The target is L-2-amino-thiazoline-4-carboxylic acid hydrolase, from Archaea.

Target sequence: MIKEFLINLIPARIKWKKSVSGTGEMYKEILNSLVEKYGNSAVKDLSEVMYKIGFKQGKEIQEKIKVKDNLYGCALVLLTMHRIFGIKSKIVEKSDKKVVIHISYCQWKDKEGWNPKCCLSLASYERGLVENINSNIIHRYTKTRSLGNEFCEIVLEEVKILLGKELEI

Starting minibinder: MTEAEKKETIKRLEAAKKIKDKKEKRNALIEILKTFGKDNLQVLKVVKLIKKDEIEDSEIYPFINGLLILD

Backbone model:
Amino acid sequence: MIKEFLINLIPARIKWKKSVSGTGEMYKEILNSLVEKYGNSAVKDLSEVMYKIGFKQGKEIQEKIKVKDNLYGCALVLLTMHRIFGIKSKIVEKSDKKVVIHISYCQWKDKEGWNPKCCLSLASYERGLVENINSNIIHRYTKTRSLGNEFCEIVLEEVKILLGKELEI
Amino acid sequence: MTEAEKKETIKRLEAAKKIKDKKEKRNALIEILKTFGKDNLQVLKVVKLIKKDEIEDSEIYPFINGLLILD
Repeated sequence: MIKEFLINLIPARIKWKKSVSGTGEMYKEILNSLVEKYGNSAVKDLSEVMYKIGFKQGKEIQEKIKVKDNLYGCALVLLTMHRIFGIKSKIVEKSDKKVVIHISYCQWKDKEGWNPKCCLSLASYERGLVENINSNIIHRYTKTRSLGNEFCEIVLEEVKILLGKELEI
Repeated sequence: MTEAEKKETIKRLEAAKKIKDKKEKRNALIEILKTFGKDNLQVLKVVKLIKKDEIEDSEIYPFINGLLILD
């Protein structure tokens, strides 16, 4: 009885921290188990799912936080999602053609068994967000802490592809 | 890609890293990128950045490694 009552008094900040941490643990355990059983095809499949989720959410989040569909707007959507998921990030370079974001802390990277494949599939979620907002912006990670770097680095750049498949490559 | 094709692509990437001439290296990297499909918009965007000299080799290598895992 008293324990049931105390559950209703848990502060929102504590509930948020536990939920985000639990989600990260569950994500890591599921991916690592599937990779052990199926190999890198599991990373591909999860990354495709994560991309699709991000692609559904990008404009919705952009409109909710009332930012433009340009480089800076996409960067602000990413920073918002990082904040929600307990990731500390900031814009370190900003120009008309390029935005660079550094991640200095990610609570998920410190989990036992976290590895670069986990980061790769989460990066697909972020790519989906950006491509939904503006298909002329490329999102890429150029450094990750899971590969031994001091910080993670995301680069957003405007790159327009005219005629898509018909461009000479 | 088959596992054999991925292993061959990894060999091509390691060979490309050793090319001294920047133009030759970039052409080799573009040819590797083409093996991931003509309709891959991320690949097309990265190739465009390479041709415009707006991307460093240190950024191209991890991009290709990611493609090898995801393809």

Every structure and every change in binding described here is a computed prediction, not a measurement.

What happens if we mutate the binder's Val46 to Asp and Val47 to Phe? In helix 3, Val46 grazes the target's Ile138 and Val47 rests on its Ile169. The pair is predicted to diminish binding, and no reliable pose emerges. Charge beside a hydrophobic residue or extra bulk could be responsible.

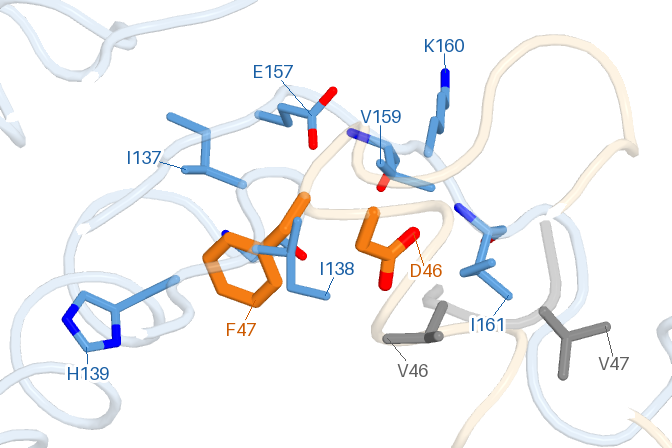
Val46 to Asp and Val47 to Phe, overlaid on the earlier pose near the target's Ile138 and Val159, with old side chains gray, new ones orange and target residues blue. The close-ups each come from a single predicted structure, whose polar contacts are dashed; the description keeps to bonds found in a majority of the models.

How about Lys48 to Leu? This helix 3 lysine lies against the target's Val159 and Ile161 and hydrogen-bonds to its Lys160 backbone. The mutation is predicted to be harmful, leaving the binder's placement uncertain. Leucine is hydrophobic enough, but probably misses the lysine's hydrogen bond.

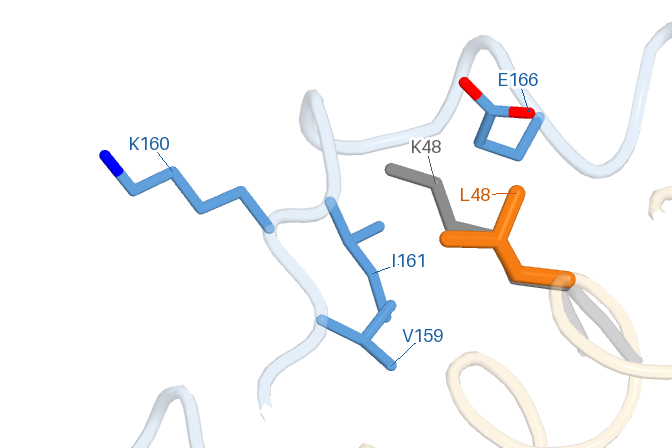
Lys48 to Leu beside the target's Val159, Lys160 and Ile161.

What of Lys34 to Gln with Lys45 to Ile? Lys34, in helix 2, touches the target's Ile169 and bonds to its backbone. Lys45, in helix 3, bonds to the target's Ser135 backbone and lies across Ile138, Val159 and Ile161. The modelled interface deteriorates, with no dependable pose. Both replacements are shorter, so lost reach may matter.

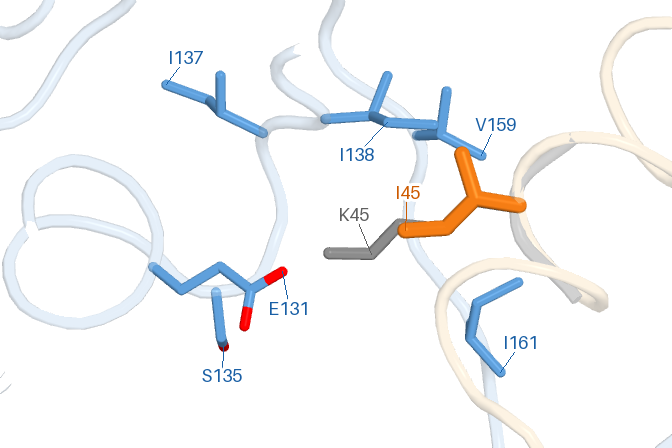
Lys45 to Ile, overlaid on the earlier pose near the target's Ser135, Ile138 and Val159.

Suppose we mutate Gln42 to Pro? From helix 3, the glutamine contacts the target's Arg127 and Ile138 and hydrogen-bonds to Glu131. This is predicted to diminish binding, and the pose becomes doubtful. Proline cannot donate that bond and may also distort the helix.

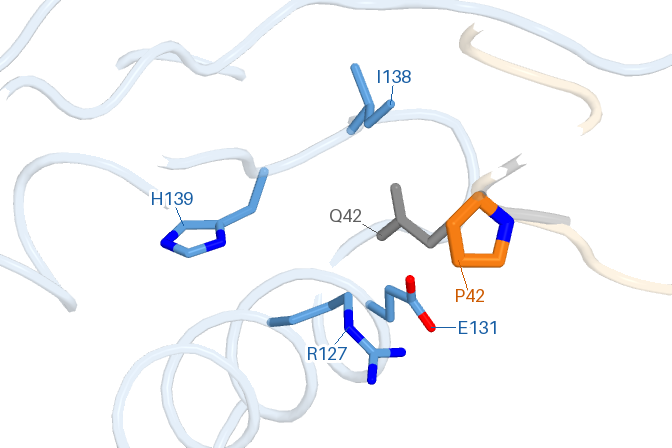
Gln42 to Pro, overlaid on the earlier pose near the target's Arg127, Glu131 and Ile138.

What do Leu49 to Ile and Leu70 to Ser do together? Leu49, in helix 3, meets the target's Glu157 and Val159, while Leu70, in helix 4, covers its Val43 and Leu120. The design is predicted to be harmful and has no trustworthy pose. Serine offers less hydrophobic surface and isoleucine branches differently, so either could loosen the fit.

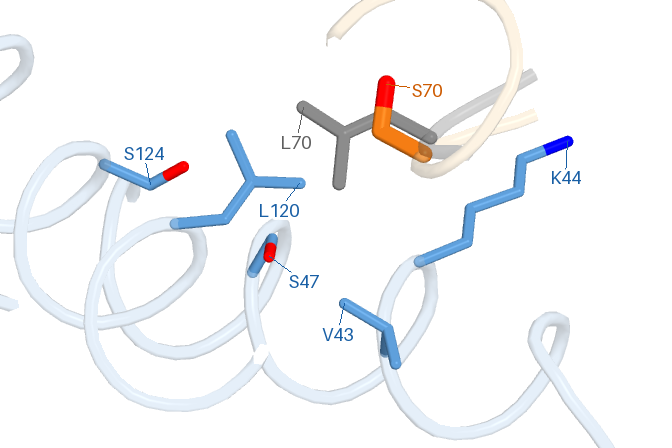
Leu70 to Ser, overlaid on the earlier pose near the target's Val43 and Leu120.

And Gly66 to Asn? This helix 4 glycine only brushes the target's Leu120. The mutation is predicted to boost binding greatly, and this design becomes the incumbent. Asn66 settles against Leu120 and hydrogen-bonds to the target's Tyr141 backbone, apparently filling a gap while supplying a polar partner. Elsewhere, the binder's Glu59 gains a salt bridge to the target's Lys98, and its Pro62 meets the target's Thr142.

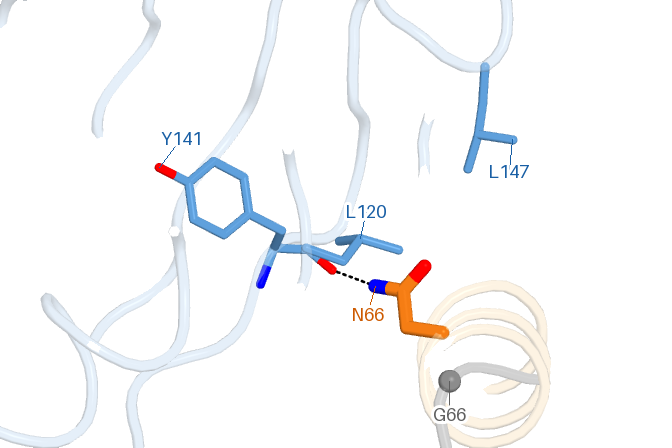
Gly66 to Asn beside the target's Leu120, Tyr141 and Leu147.

With Asn66 in place, what follows from Ile55 to Gln and Leu70 to Phe? Ile55, in a loop, skims the target's Arg140, and Leu70 now sits on its Leu120 and Ser121. The modelled interface deteriorates sharply, and no convincing pose remains. The ring may crowd its site, or the loop may need isoleucine.

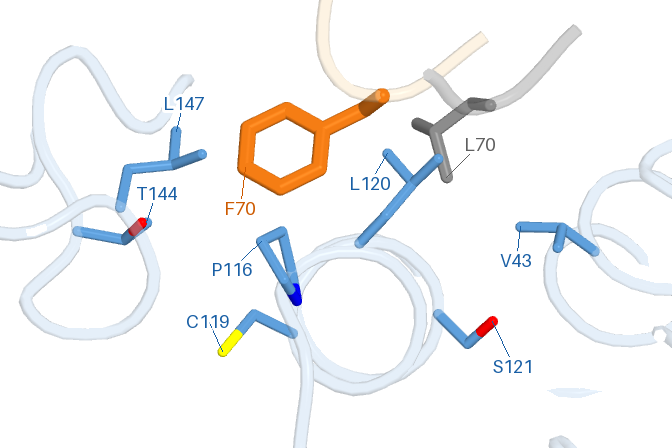
Leu70 to Phe near the target's Leu120 and Ser121.

Does Asn27 to Lys matter? This helix 2 residue has no lasting contact with the target. The mutation is predicted to be harmless but no real gain, so the incumbent stays. Lysine finds no steady partner either, which likely explains the tie, although the binder's Lys51 picks up a bond to the target's Glu168 backbone.

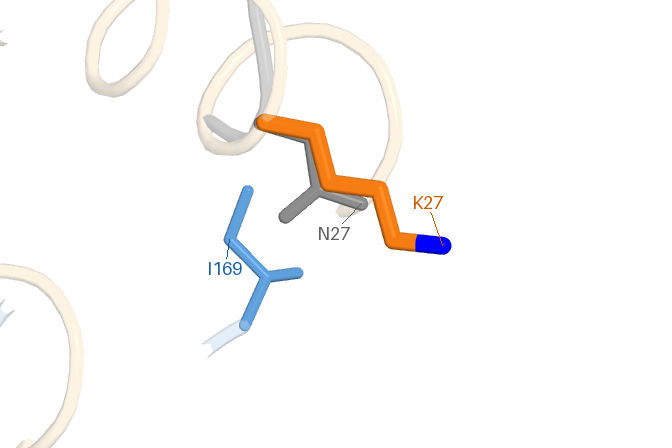
Asn27 to Lys, shown with the target's Ile169.

What if we combine Phe63 to His with Leu70 to Asn? Both lie in helix 4, Phe63 against the target's Arg140 and Leu70 against its Leu120 and Ser121. The pair is predicted to diminish binding severely, leaving the pose unresolved. Each makes a hydrophobic contact residue more polar, and the blame cannot be divided.

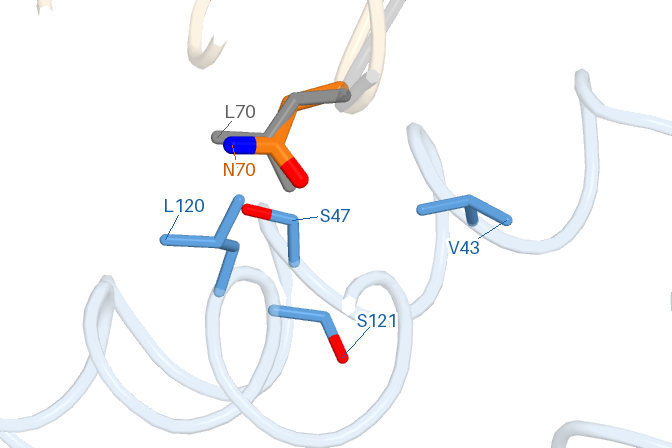
Leu70 to Asn, overlaid on the earlier pose near the target's Leu120 and Ser121.

How does Lys45 to Tyr fare? The lysine still links the target's Ser135 backbone with its Ile138, Val159 and Ile161. This is predicted to be very harmful. Tyrosine keeps Ile138 and Val159 and bonds to the target's Glu157, but gives up Ser135 and Ile161. The pose shifts, and the binder's Lys48 loses its backbone bond, suggesting that the ring pushes helix 3 out of place.

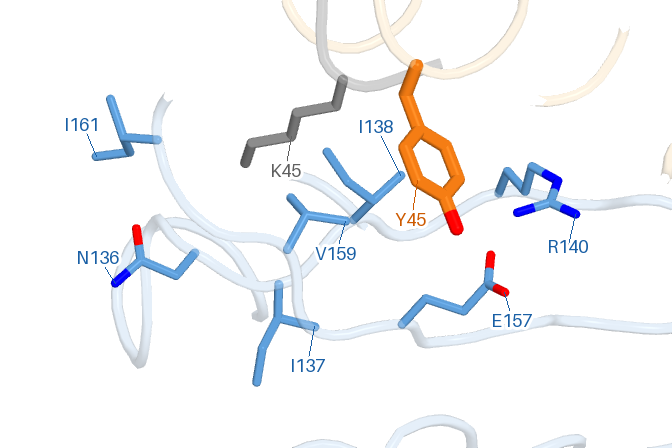
Tyrosine replacing Lys45 among the target's Ile138, Glu157 and Val159.

What about Glu31 to Gln? In helix 2, Glu31 makes no consistent contact with the target. Predicted binding is essentially unchanged, and the mutation is not kept. Glutamine merely grazes the target's Ile169, so charge here seems unimportant.

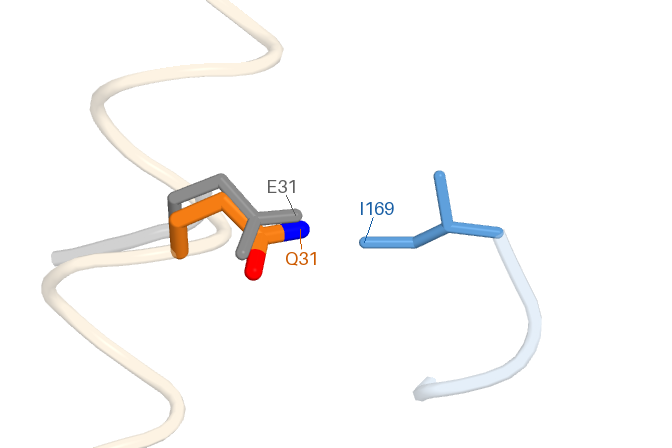
Glu31 to Gln near the target's Ile169.

Where do Lys45 to Arg and Val46 to Thr lead? Lys45 holds the target's Ser135 backbone and the Ile138, Val159 and Ile161 patch, while Val46 just reaches Ile138. The modelled interface deteriorates. Arginine keeps the backbone bond and adds a salt bridge to the target's Glu131, but leaves Ile161; threonine still grazes Ile138. The lost packing may outweigh the bridge, though threonine, a poor helix former, could contribute.

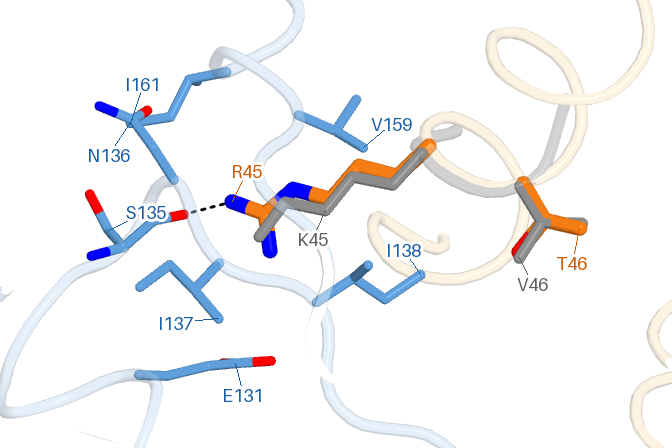
Lys45 to Arg and Val46 to Thr near the target's Glu131, Ser135 and Ile138.

What comes of Ile55 to Tyr? The loop isoleucine lightly touches the target's Arg140. The mutation is predicted to diminish binding strongly. Tyrosine lies against Arg140 and hydrogen-bonds to it, yet the binder's Leu49 loses the target's Glu157, and its Glu59 loses Thr142. The ring may disturb its neighbours, but the contacts hardly explain so large a drop.

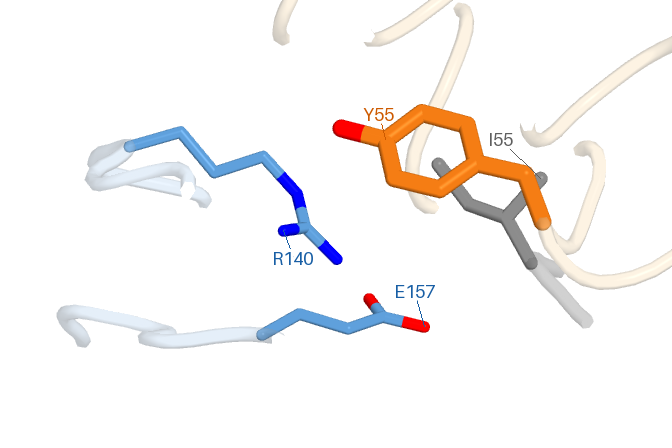
Ile55 to Tyr beside the target's Arg140 and Glu157.

And Leu41 to Phe with Leu44 to Ala? In helix 3, Leu41 brushes the target's Ile161, and Leu44 presses on Ile161 and Leu167. The design is predicted to be harmless, and the incumbent stands. Phe41 reaches the target's Leu163 while Ala44 keeps only faint contacts, so gain and loss may cancel.

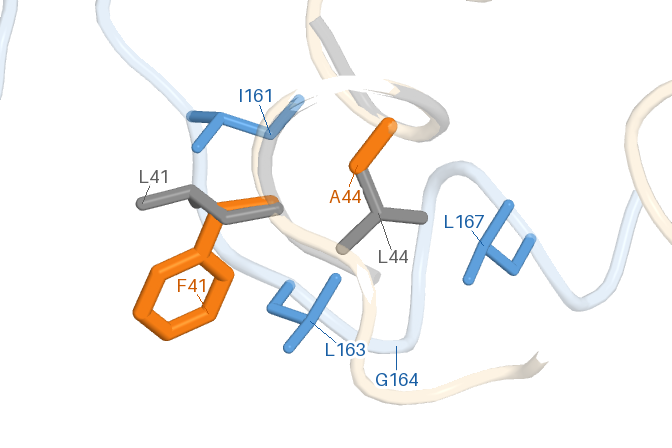
Leu41 to Phe and Leu44 to Ala near the target's Ile161, Leu163 and Leu167.

What if Asn27 to Lys accompanies Glu59 to Leu? Asn27 has no steady partner. Glu59, in helix 4, forms salt bridges with the target's Lys98 and Arg140, touches Thr142 and lies near Glu157. The pair is predicted to be very harmful, with no credible pose. Since Lys27 alone is neutral, losing the glutamate and its salt bridges is the likely cause.

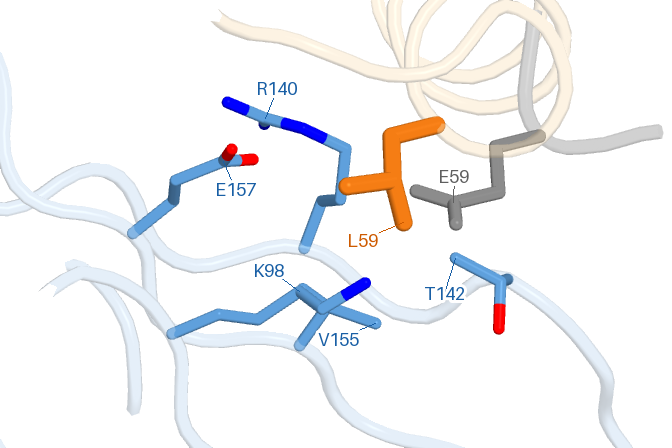
Glu59 to Leu near the target's Lys98, Arg140 and Thr142.

How do Lys38 to Glu and Pro62 to Ala perform? Lys38, in a loop, skims the target's Leu167, and Pro62, in helix 4, rests on its Thr142. The modelled interface improves, giving a new incumbent. Glu38 lies against Leu167, and Ala62 keeps Thr142. The binder's Ile55 closes on the target's Arg140 as Phe63 leaves it, and Glu59 gives up its bridge to Lys98. Alanine may relax the helix, or glutamate may seat the loop better; neither is tested alone.

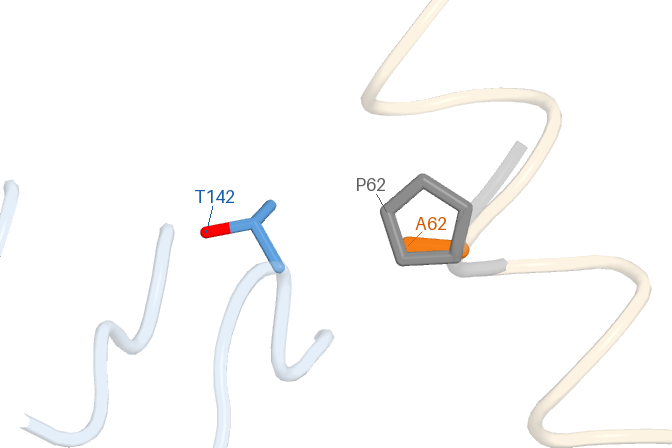
Pro62 to Ala beside the target's Thr142.

What does Glu54 to Arg bring? This loop glutamate makes only glancing contact with the target's Lys97 and Glu157. Predicted binding stays about level, so the incumbent remains. Arginine forms a salt bridge with Glu157 and bonds to the target's Glu158 backbone. Such bonds may be worth little where water competes for them.

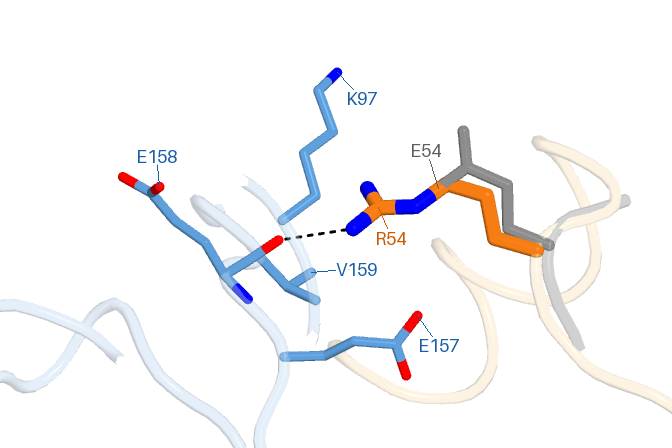
Glu54 to Arg near the target's Lys97, Glu157 and Glu158.

The best design carries Lys38 to Glu, Pro62 to Ala and Gly66 to Asn. Its interface is modelled with confidence, and it is predicted to bind far better than the start.

Final sequence: MTEAEKKETIKRLEAAKKIKDKKEKRNALIEILKTFGEDNLQVLKVVKLIKKDEIEDSEIYAFINNLLILD

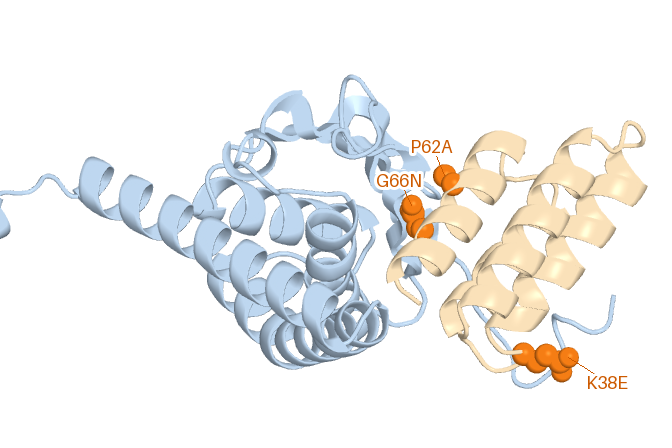
The whole final complex, with the target pale blue, the binder pale orange and the mutated side chains as orange spheres.

So what does this target want? The predictions favor a binder that combines hydrophobic packing with hydrogen bonds to the target's backbone. In helix 3, Lys45 and Lys48 do both, lying over the target's Ile138 and Val159 region while bonding to Ser135 and Lys160. They are joined by Gln42, against the target's Arg127 and Ile138, and by aliphatic residues at binder positions 47 and 49.

In helix 4, the clearest gain is Asn66, which meets the target's Leu120 and Tyr141 backbone. The predictions also favor an acid at binder position 59, facing the target's Arg140, along with Ile55 and, jointly, Glu38 and Ala62. Leu70 looks worth keeping, although its replacements all come with a second mutation.

They disfavor proline at binder position 42, leucine at 48 or 59, and tyrosine at 45 or 55. Positions 27, 31 and 54 tolerate the changes tried, and an extra salt bridge or hydrogen bond does not by itself ensure better predicted binding.